A tryptophan on a helix is the landmark of this site on an acylphosphatase from an unclassified Nesterenkonia. Most of the surrounding surface is β-strand, and the design set against it was a 94-residue minibinder. All structures and binding effects described here were predicted by computer, and none was measured.

Target sequence: MSDSPPETSADQPSRDARLLRISGRVQGVTYRASAARQAQRIGVDGWVRNTPDGDVEALVSGEATAVEEFISWCWSGPRPARVDAVAEQIPSSQQLAELDVVRDPGENSAAPKFSVRR

Starting binder: MSMVEEAFKLLVEKLRKKSYLIKVLSSELVDKERETYKIVYSIPGREEKYYIYVMKIGENMVEIRASSGYIIRFPGNIEKHVNIAVKALEEAAQ

In silico complex, binder last:
């Protein structure tokens, strides 16, 4: 009879990444600038851009709870915005590689890297 | 017809028009109380089966959730958001 004690893990915080698409009245209403401020406050890396179709797209990465908080905020946006949908998907391999590139261990543990793209 | 049922029927209709990329294998209501629908599909050339749930979440929200990891949630404008979901599913199928 094997005997397996319950496993209590002292896990490192889990990391997550999502590609997001936000649709609605989200362009021309300072959505991208607001998203960048929220990314800094919450502590997620990535970027945000407008799409040709009138939506906003964001790639976000960080601790799983921070990523979920950012996704929750996407429903709010700045006051002129009206969010009609939020979509999530797993980032492509290229996008995942892009997210891994920039952090040396210990280099910038306090500040997220989040950019606005045009 | 509820928003969830409308979204489900429209999604099935649009996926069937993409039969070259996606073959719908079944589509059915799977939970009456929770207004949850399931679509099972295959992609030609792959052995796996894929699934999509279309369901009500909260009071006024439709969720489309795919086994690929794609999720979209929306409180209205059904055709627009179903079209967005179809495009995402096509991209994943290629």
């Amino acid at each position: 009879m094997s005997d397996s004690p319950p496993e209590t893990s002292a896990d490192q915080p889990s990391r997550d990444a999502r590609l997001l698409r936000i649709s609605g009245r989200v362009q021309g209403v300072t959505y991208r600038a607001s998203a960048a401020r929220q990314a800094q406050r919450i502590g997620v890396d990535g970027w945000v851009r407008n799409t040709p179709d009138g939506d906003v797209e964001a790639l976000v990465s960080g601790e799983a709870t921070a990523v979920e908080e950012f996704i929750s905020w996407c429903w709010s946006g700045p006051r002129p915005a009206r969010v009609d949908a939020v979509a999530e998907q797993i980032p492509s391999s290229q996008q995942l590689a892009e997210l891994d590139v920039v952090r040396d261990p210990g280099e910038n543990s306090a500040a997220p890297k989040f950019s606005v793209r045009r | 017809m509820s928003m969830v049922e409308e979204a489900f029927k429209l999604l099935v209709e649009k996926l069937r028009k993409k039969s070259y990329l996606i073959k719908v294998l079944s589509s059915e209501l799977v939970d009456k109380e929770r207004e949850t629908y399931k679509i099972v599909y295959s992609i030609p050339g792959r052995e796996e089966k894929y699934y999509i749930y279309v369901m009500k979440i909260g009071e006024n929200m439709v969720e489309i959730r795919a086994s690929s990891g794609y999720i979209i949630r929306f409180p209205g404008n059904i055709e627009k958001h179903v079209n967005i979901a179809v495009k995402a599913l096509e991209e994943a199928a290629q």

The binder's fifth strand began paired with a target strand, through backbone hydrogen bonds from I71 to target E88 and from R73 to target V86. Target E88 also lay against binder I71 and formed a salt bridge with binder R73. Along the same binder strand, Y70 covered target A87 and Q89, I72 met target A85 and A87, and F74 rested on target A85. Binder M61 and P75 touched the target tryptophan, W75. From the binder's second helix, H81 hydrogen-bonded to target S23 and lay over target D84 and A85.

Each variant was built on and compared with the best design so far, called the reference. All mutations are in the binder.

## Variant 1: G69L

G69L came out far behind the starting design in the prediction. The glycine, in the fifth strand, had only brushed target E88, Q89 and I90, and with leucine there the binder could not be placed reliably. The position may lack room for a side chain, or need a backbone shape that glycine adopts easily.

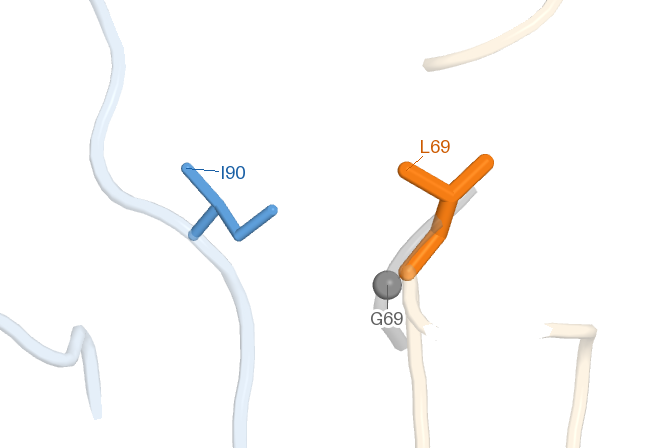
G69L beside target I90, with the old residue in gray, the new one in orange and the target in blue. In every panel, a dashed line is a polar contact in that particular model; the discussion ignores those that don't recur across predictions.

## Variant 2: F74N

With F74N, predicted affinity was much lower. The phenylalanine had covered target A85, whereas the asparagine variant had no dependable binding arrangement. A small polar amide is probably a poor substitute for a broad nonpolar ring over an alanine methyl group.

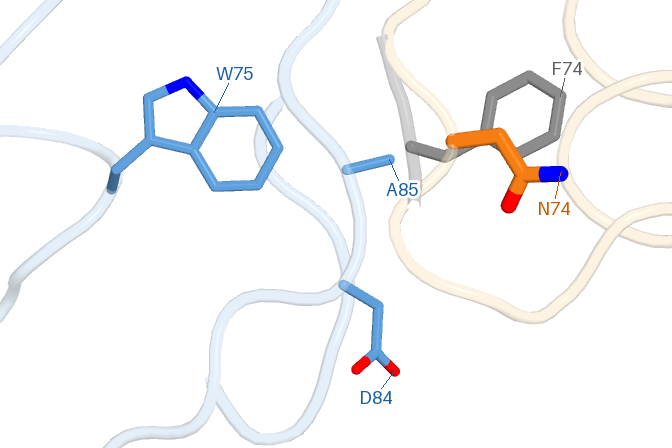
F74N laid onto the earlier design's pose, with target W75, D84 and A85.

## Variant 3: I72F

I72F made the design far less likely to bind, by the model. Isoleucine had sat across target A85 and A87 in the middle of the paired strand. No trustworthy complex emerged with phenylalanine, perhaps because the ring was too bulky to let the strands stay close.

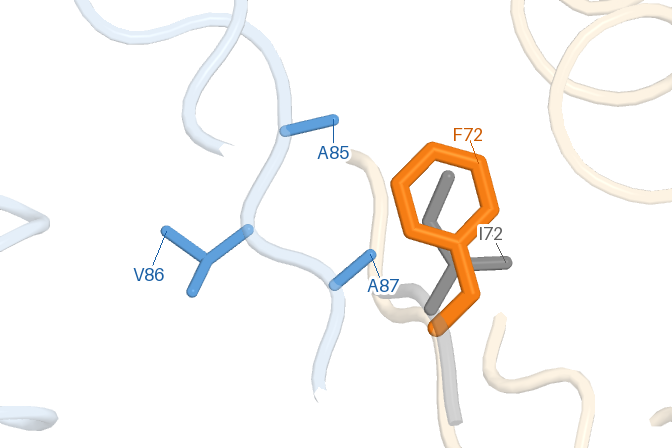
I72F overlaid on the earlier design's pose, next to target A85, V86 and A87.

## Variant 4: M61W

M61W was predicted to destabilize the complex greatly. Like the methionine, the new tryptophan reached target W75 from the fourth strand, but binder P75 left W75 and binder H81 lost its hydrogen bond to target S23. Binder Y53 gained contacts with target S4, P5 and P6 near the N-terminus. The larger side chain seems to have shifted the binder at the expense of more useful interactions.

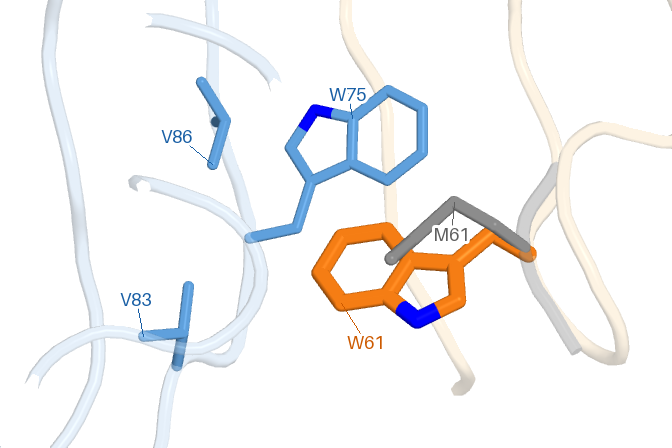
M61W with target W75, V83 and V86, the old binder laid onto the new pose.

## Variant 5: Y70L+I71Y

Y70L+I71Y fell behind the reference in the prediction. Leucine 70 gave up the tyrosine's hold on target A87 and Q89 and only grazed E88, while the new Y71 kept both the backbone bond and the packing at target E88. Binder I84 and K87 approached target R21, and binder A88 met target Q89. However, binder M61 left target W75, F74 left target A85, and R73 lost its backbone bond to target V86. This suggests a partly unpaired strand, though neither mutation can be singled out.

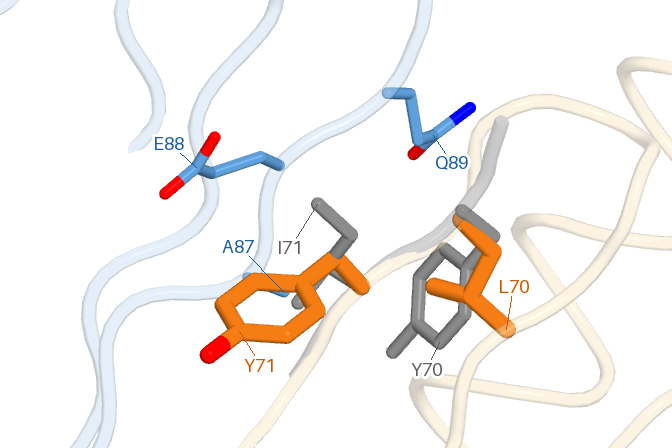
Y70L+I71Y alongside target A87, E88 and Q89.

## Variant 6: G69N

Predicted affinity dropped sharply with G69N. Where glycine had lightly touched target E88, Q89 and I90, asparagine kept only a faint contact with I90. So small a change hardly explains the result, but the loss with both a polar and a nonpolar replacement points to glycine's size or flexibility.

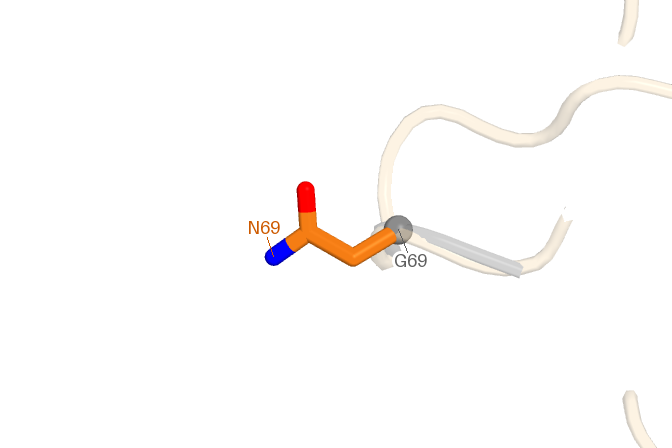
G69N with the old binder laid onto the new pose and no target residue near enough to draw.

## Variant 7: R73Y

By the model, R73Y was much less likely to bind. Arginine had supplied a backbone bond to target V86 and a salt bridge to target E88, and the tyrosine variant's position on the target was uncertain. Tyrosine offers the same backbone groups but no positive charge, so the missing ion pair is a plausible cause.

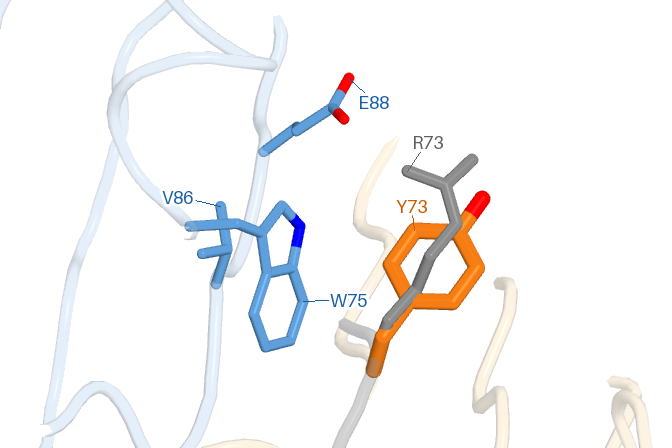
R73Y among target W75, V86 and E88.

## Variant 8: Y70L+R73W

Y70L+R73W trailed the reference by a wide margin in the prediction, with no reliable placement on the target. It removed both the ring that had covered target A87 and Q89 and the charge that had paired with target E88. Either loss could have mattered.

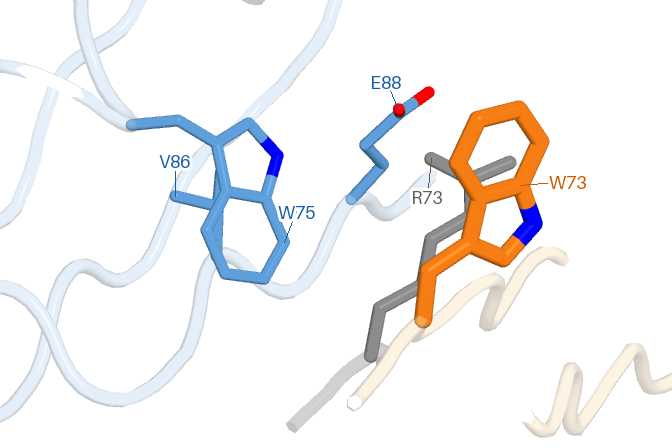
The R73W mutation with target W75, V86 and E88.

## Variant 9: M61Q+I71W

M61Q+I71W had far lower predicted affinity. Tryptophan 71 kept the isoleucine's contacts with target E88, added a hydrogen bond to it and reached target R18, while binder G69 gained a backbone bond to target I90. Yet glutamine 61 only skimmed target W75, and binder P75 lost contact with that ring. Gains at one end of the strand apparently did not make up for loosening around the target tryptophan.

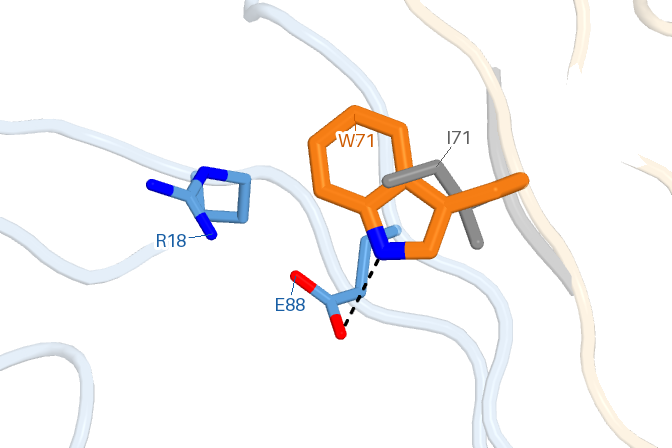
The I71W mutation near target R18 and E88.

## Variant 10: I84M+K87R

I84M+K87R came out far ahead in the prediction and became the reference. In the second helix, isoleucine 84 had scarcely reached target D55, whereas methionine lay against target R21. Its long, flexible side chain may suit the nonpolar stem of that arginine. Lysine 87 had made no lasting contact, and its replacement also came near target R21, a meeting of like charges that would not ordinarily help. The mutations arrived together, so the gain belongs to the pair.

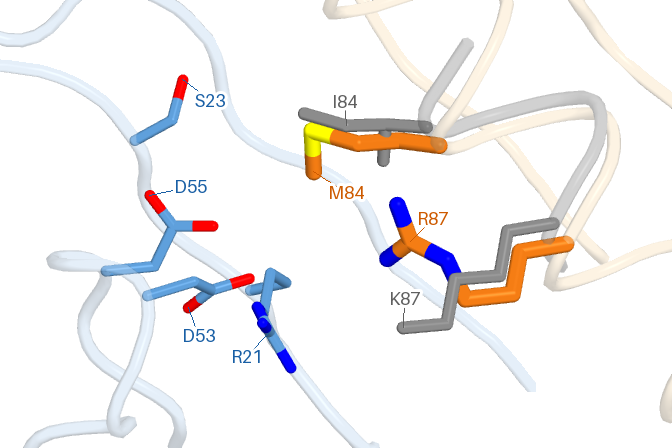
I84M+K87R facing target R21, S23, D53 and D55.

## Variant 11: R73H+M84F

R73H+M84F was predicted to be strongly destabilizing. In the new reference, R73 lay against target W75 as well as bonding to V86 and E88. Histidine kept only glancing contacts with target W75, D84, A85 and V86. Phenylalanine 84 still met target R21, but binder M61 and F74 came away from target W75 and A85, and H81 lost its bond to target S23. The shorter, mostly neutral histidine may have loosened the strand, although the phenylalanine could have contributed.

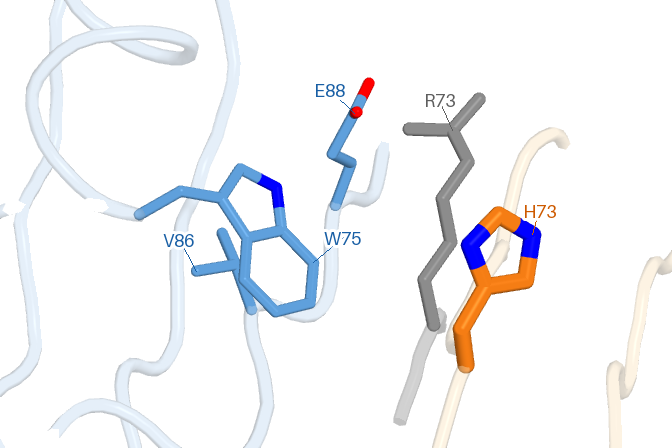
The R73H mutation beside target W75, V86 and E88.

## Variant 12: H81Y

Predicted affinity was higher with H81Y, which was carried forward alongside I84M+K87R. The histidine's hydrogen bond to target S23 gave way to packing against that serine, while contact with target D84 and A85 remained. The larger ring may cover this patch well enough to outweigh the lost bond. In this new reference, binder M84 only lightly touched target R21, S23 and D55.

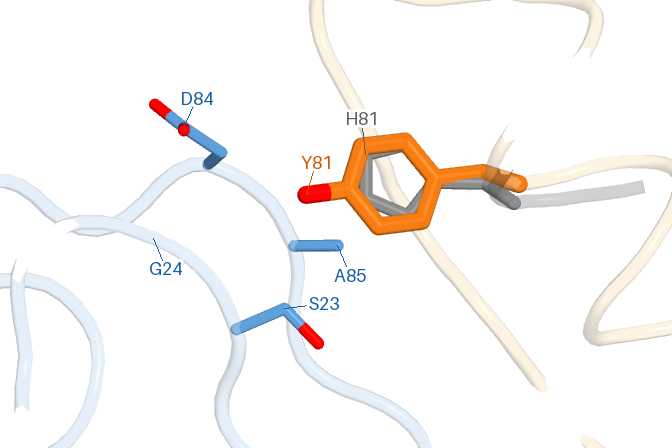
H81Y with target S23, G24, D84 and A85.

## Variant 13: I72W+F74R

I72W+F74R left the design far less likely to bind, by the model, and no credible complex was found. The original residues had together covered target A85 and A87. Extra bulk at one position and a charge at the other probably suited that small nonpolar patch poorly, in line with I72F and F74N.

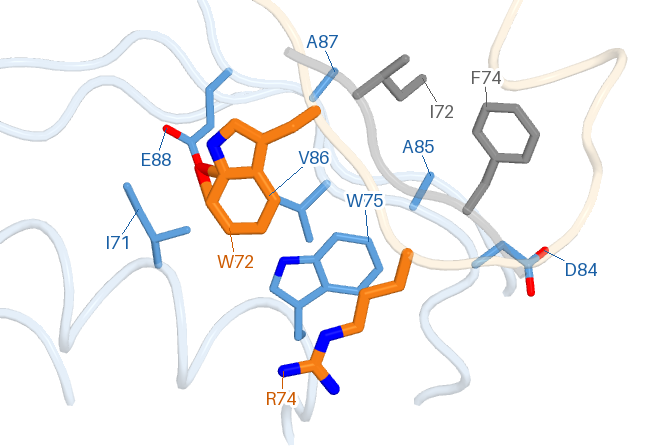
I72W+F74R with the target's I71, W75 and D84 through E88.

## Variant 14: R73Y+M84I

The prediction put R73Y+M84I far behind the reference and left its binding position unresolved. The arginine that had engaged target W75, V86 and E88 was gone, and the lightly engaged methionine had reverted to isoleucine. R73Y alone had already been costly, so it may have been sufficient here.

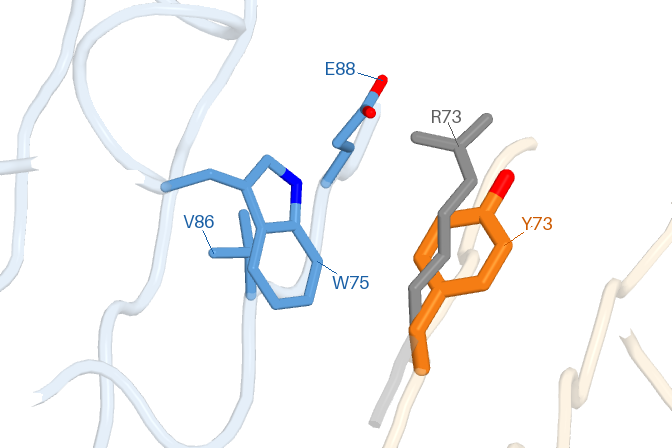
The R73Y mutation next to target W75, V86 and E88.

## Variant 15: R73W+Y81K

R73W+Y81K lowered predicted affinity steeply. It replaced both the arginine paired with target E88 and the ring lying over target S23, D84 and A85. Lysine could in principle pair with target D84, but the modelled complex was too uncertain to support that idea.

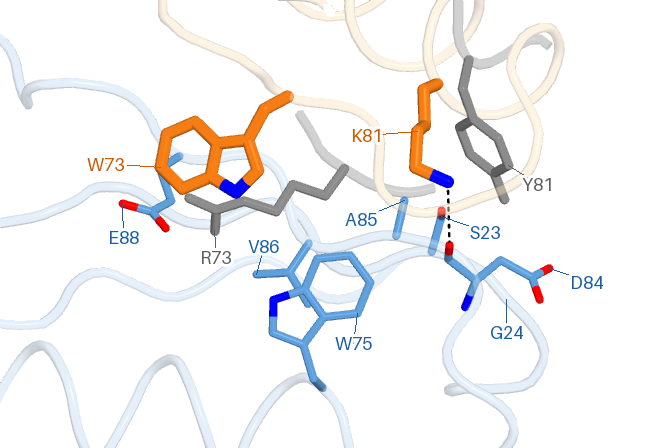
R73W+Y81K with target S23, G24, W75, D84, A85, V86 and E88.

## Variant 16: I71A+I72V

I71A+I72V was predicted to destabilize the complex. Alanine 71 preserved the backbone bond and packing at target E88. Valine 72 still met target A87 but no longer reached A85, and binder P75 picked up target D84. Trimming both side chains probably left the interface less well filled.

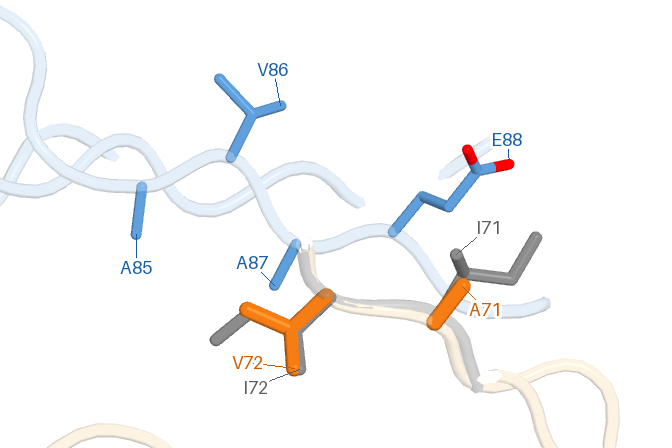
I71A+I72V along target A85, V86, A87 and E88.

## Variant 17: F74L

With F74L, binding was much less likely, by the model. The ring on target A85 was gone, and the binder found no convincing position. Since leucine and asparagine both fared badly, nonpolar character alone seems insufficient, and the size or flat shape of phenylalanine may be needed.

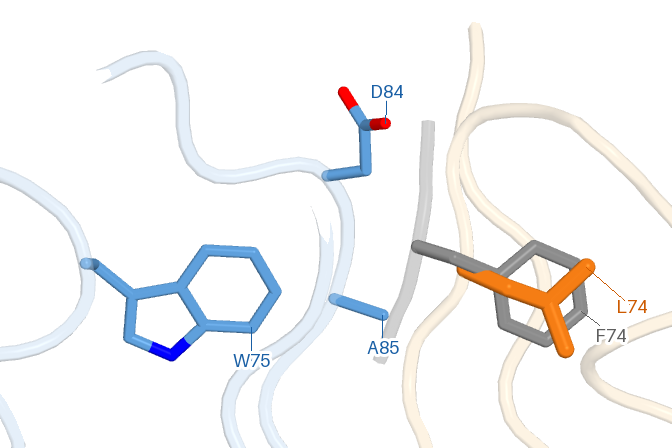
F74L near target W75, D84 and A85.

## Variant 18: N77F+M84L

N77F+M84L came out behind in the prediction. Loop residue 77, previously without a steady partner, now rested on target D84. Leucine 84 brushed target R21 and S23 as methionine had, but no longer D55. These contacts do not clearly explain the loss, though a nonpolar ring against an aspartate may hinder its hydration.

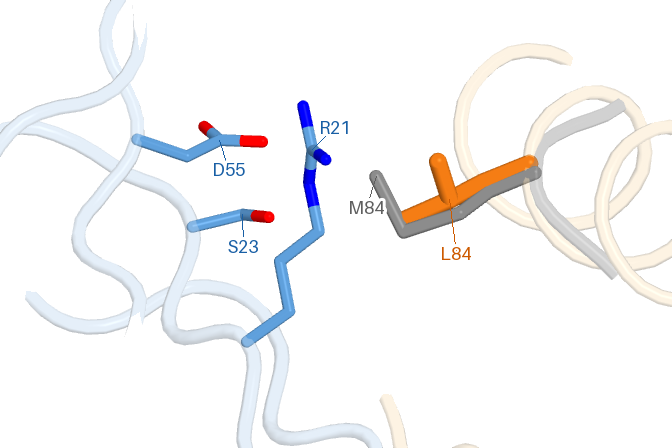
The M84L mutation with target R21, S23 and D55.

## The final design

The best design overall was I84M+K87R+H81Y. It came out far ahead of the start in the prediction, and its interface was modelled with confidence.

Final binder: MSMVEEAFKLLVEKLRKKSYLIKVLSSELVDKERETYKIVYSIPGREEKYYIYVMKIGENMVEIRASSGYIIRFPGNIEKYVNMAVRALEEAAQ

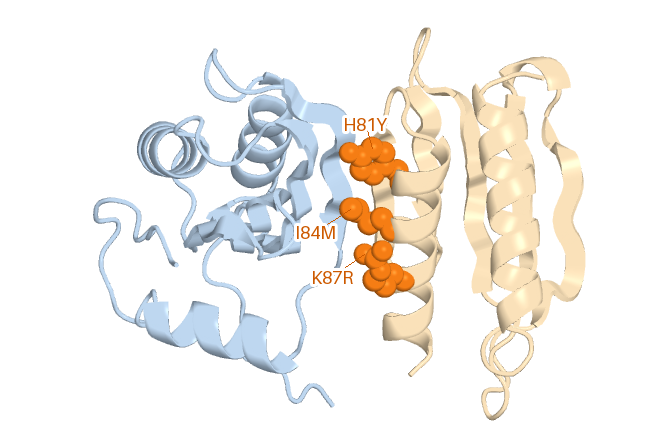
The whole final complex, with the target in pale blue, the binder in pale orange and the side chains that differ from the start as orange spheres.

Against this target, the predictions favor a binder strand whose backbone pairs with target E88 and V86 through positions 71 and 73. They favor arginine at 73, which can both salt-bridge to target E88 and lie against target W75. Over the target's A85 and A87, they prefer a medium branched side chain at binder position 72 and a nonpolar ring at 74, as isoleucine and phenylalanine provided. Glycine was preferred at binder position 69. Binder Y70 and I71 also look worth keeping, although they were only changed in combination.

Around that strand, the predictions favor a flexible methionine at binder position 61 and the loop proline at 75, both in contact with target W75. The gains came from the binder's second helix: tyrosine at 81 over target S23, D84 and A85, and methionine at 84 together with arginine at 87, near target R21.

The predictions argue against a side chain at binder position 69, a bulky ring at 61 or 72, an aromatic residue in place of R73, and loss of the F74 ring. New contacts at the margins brought no predicted benefit when the strand pairing or the packing around target W75 was given up for them.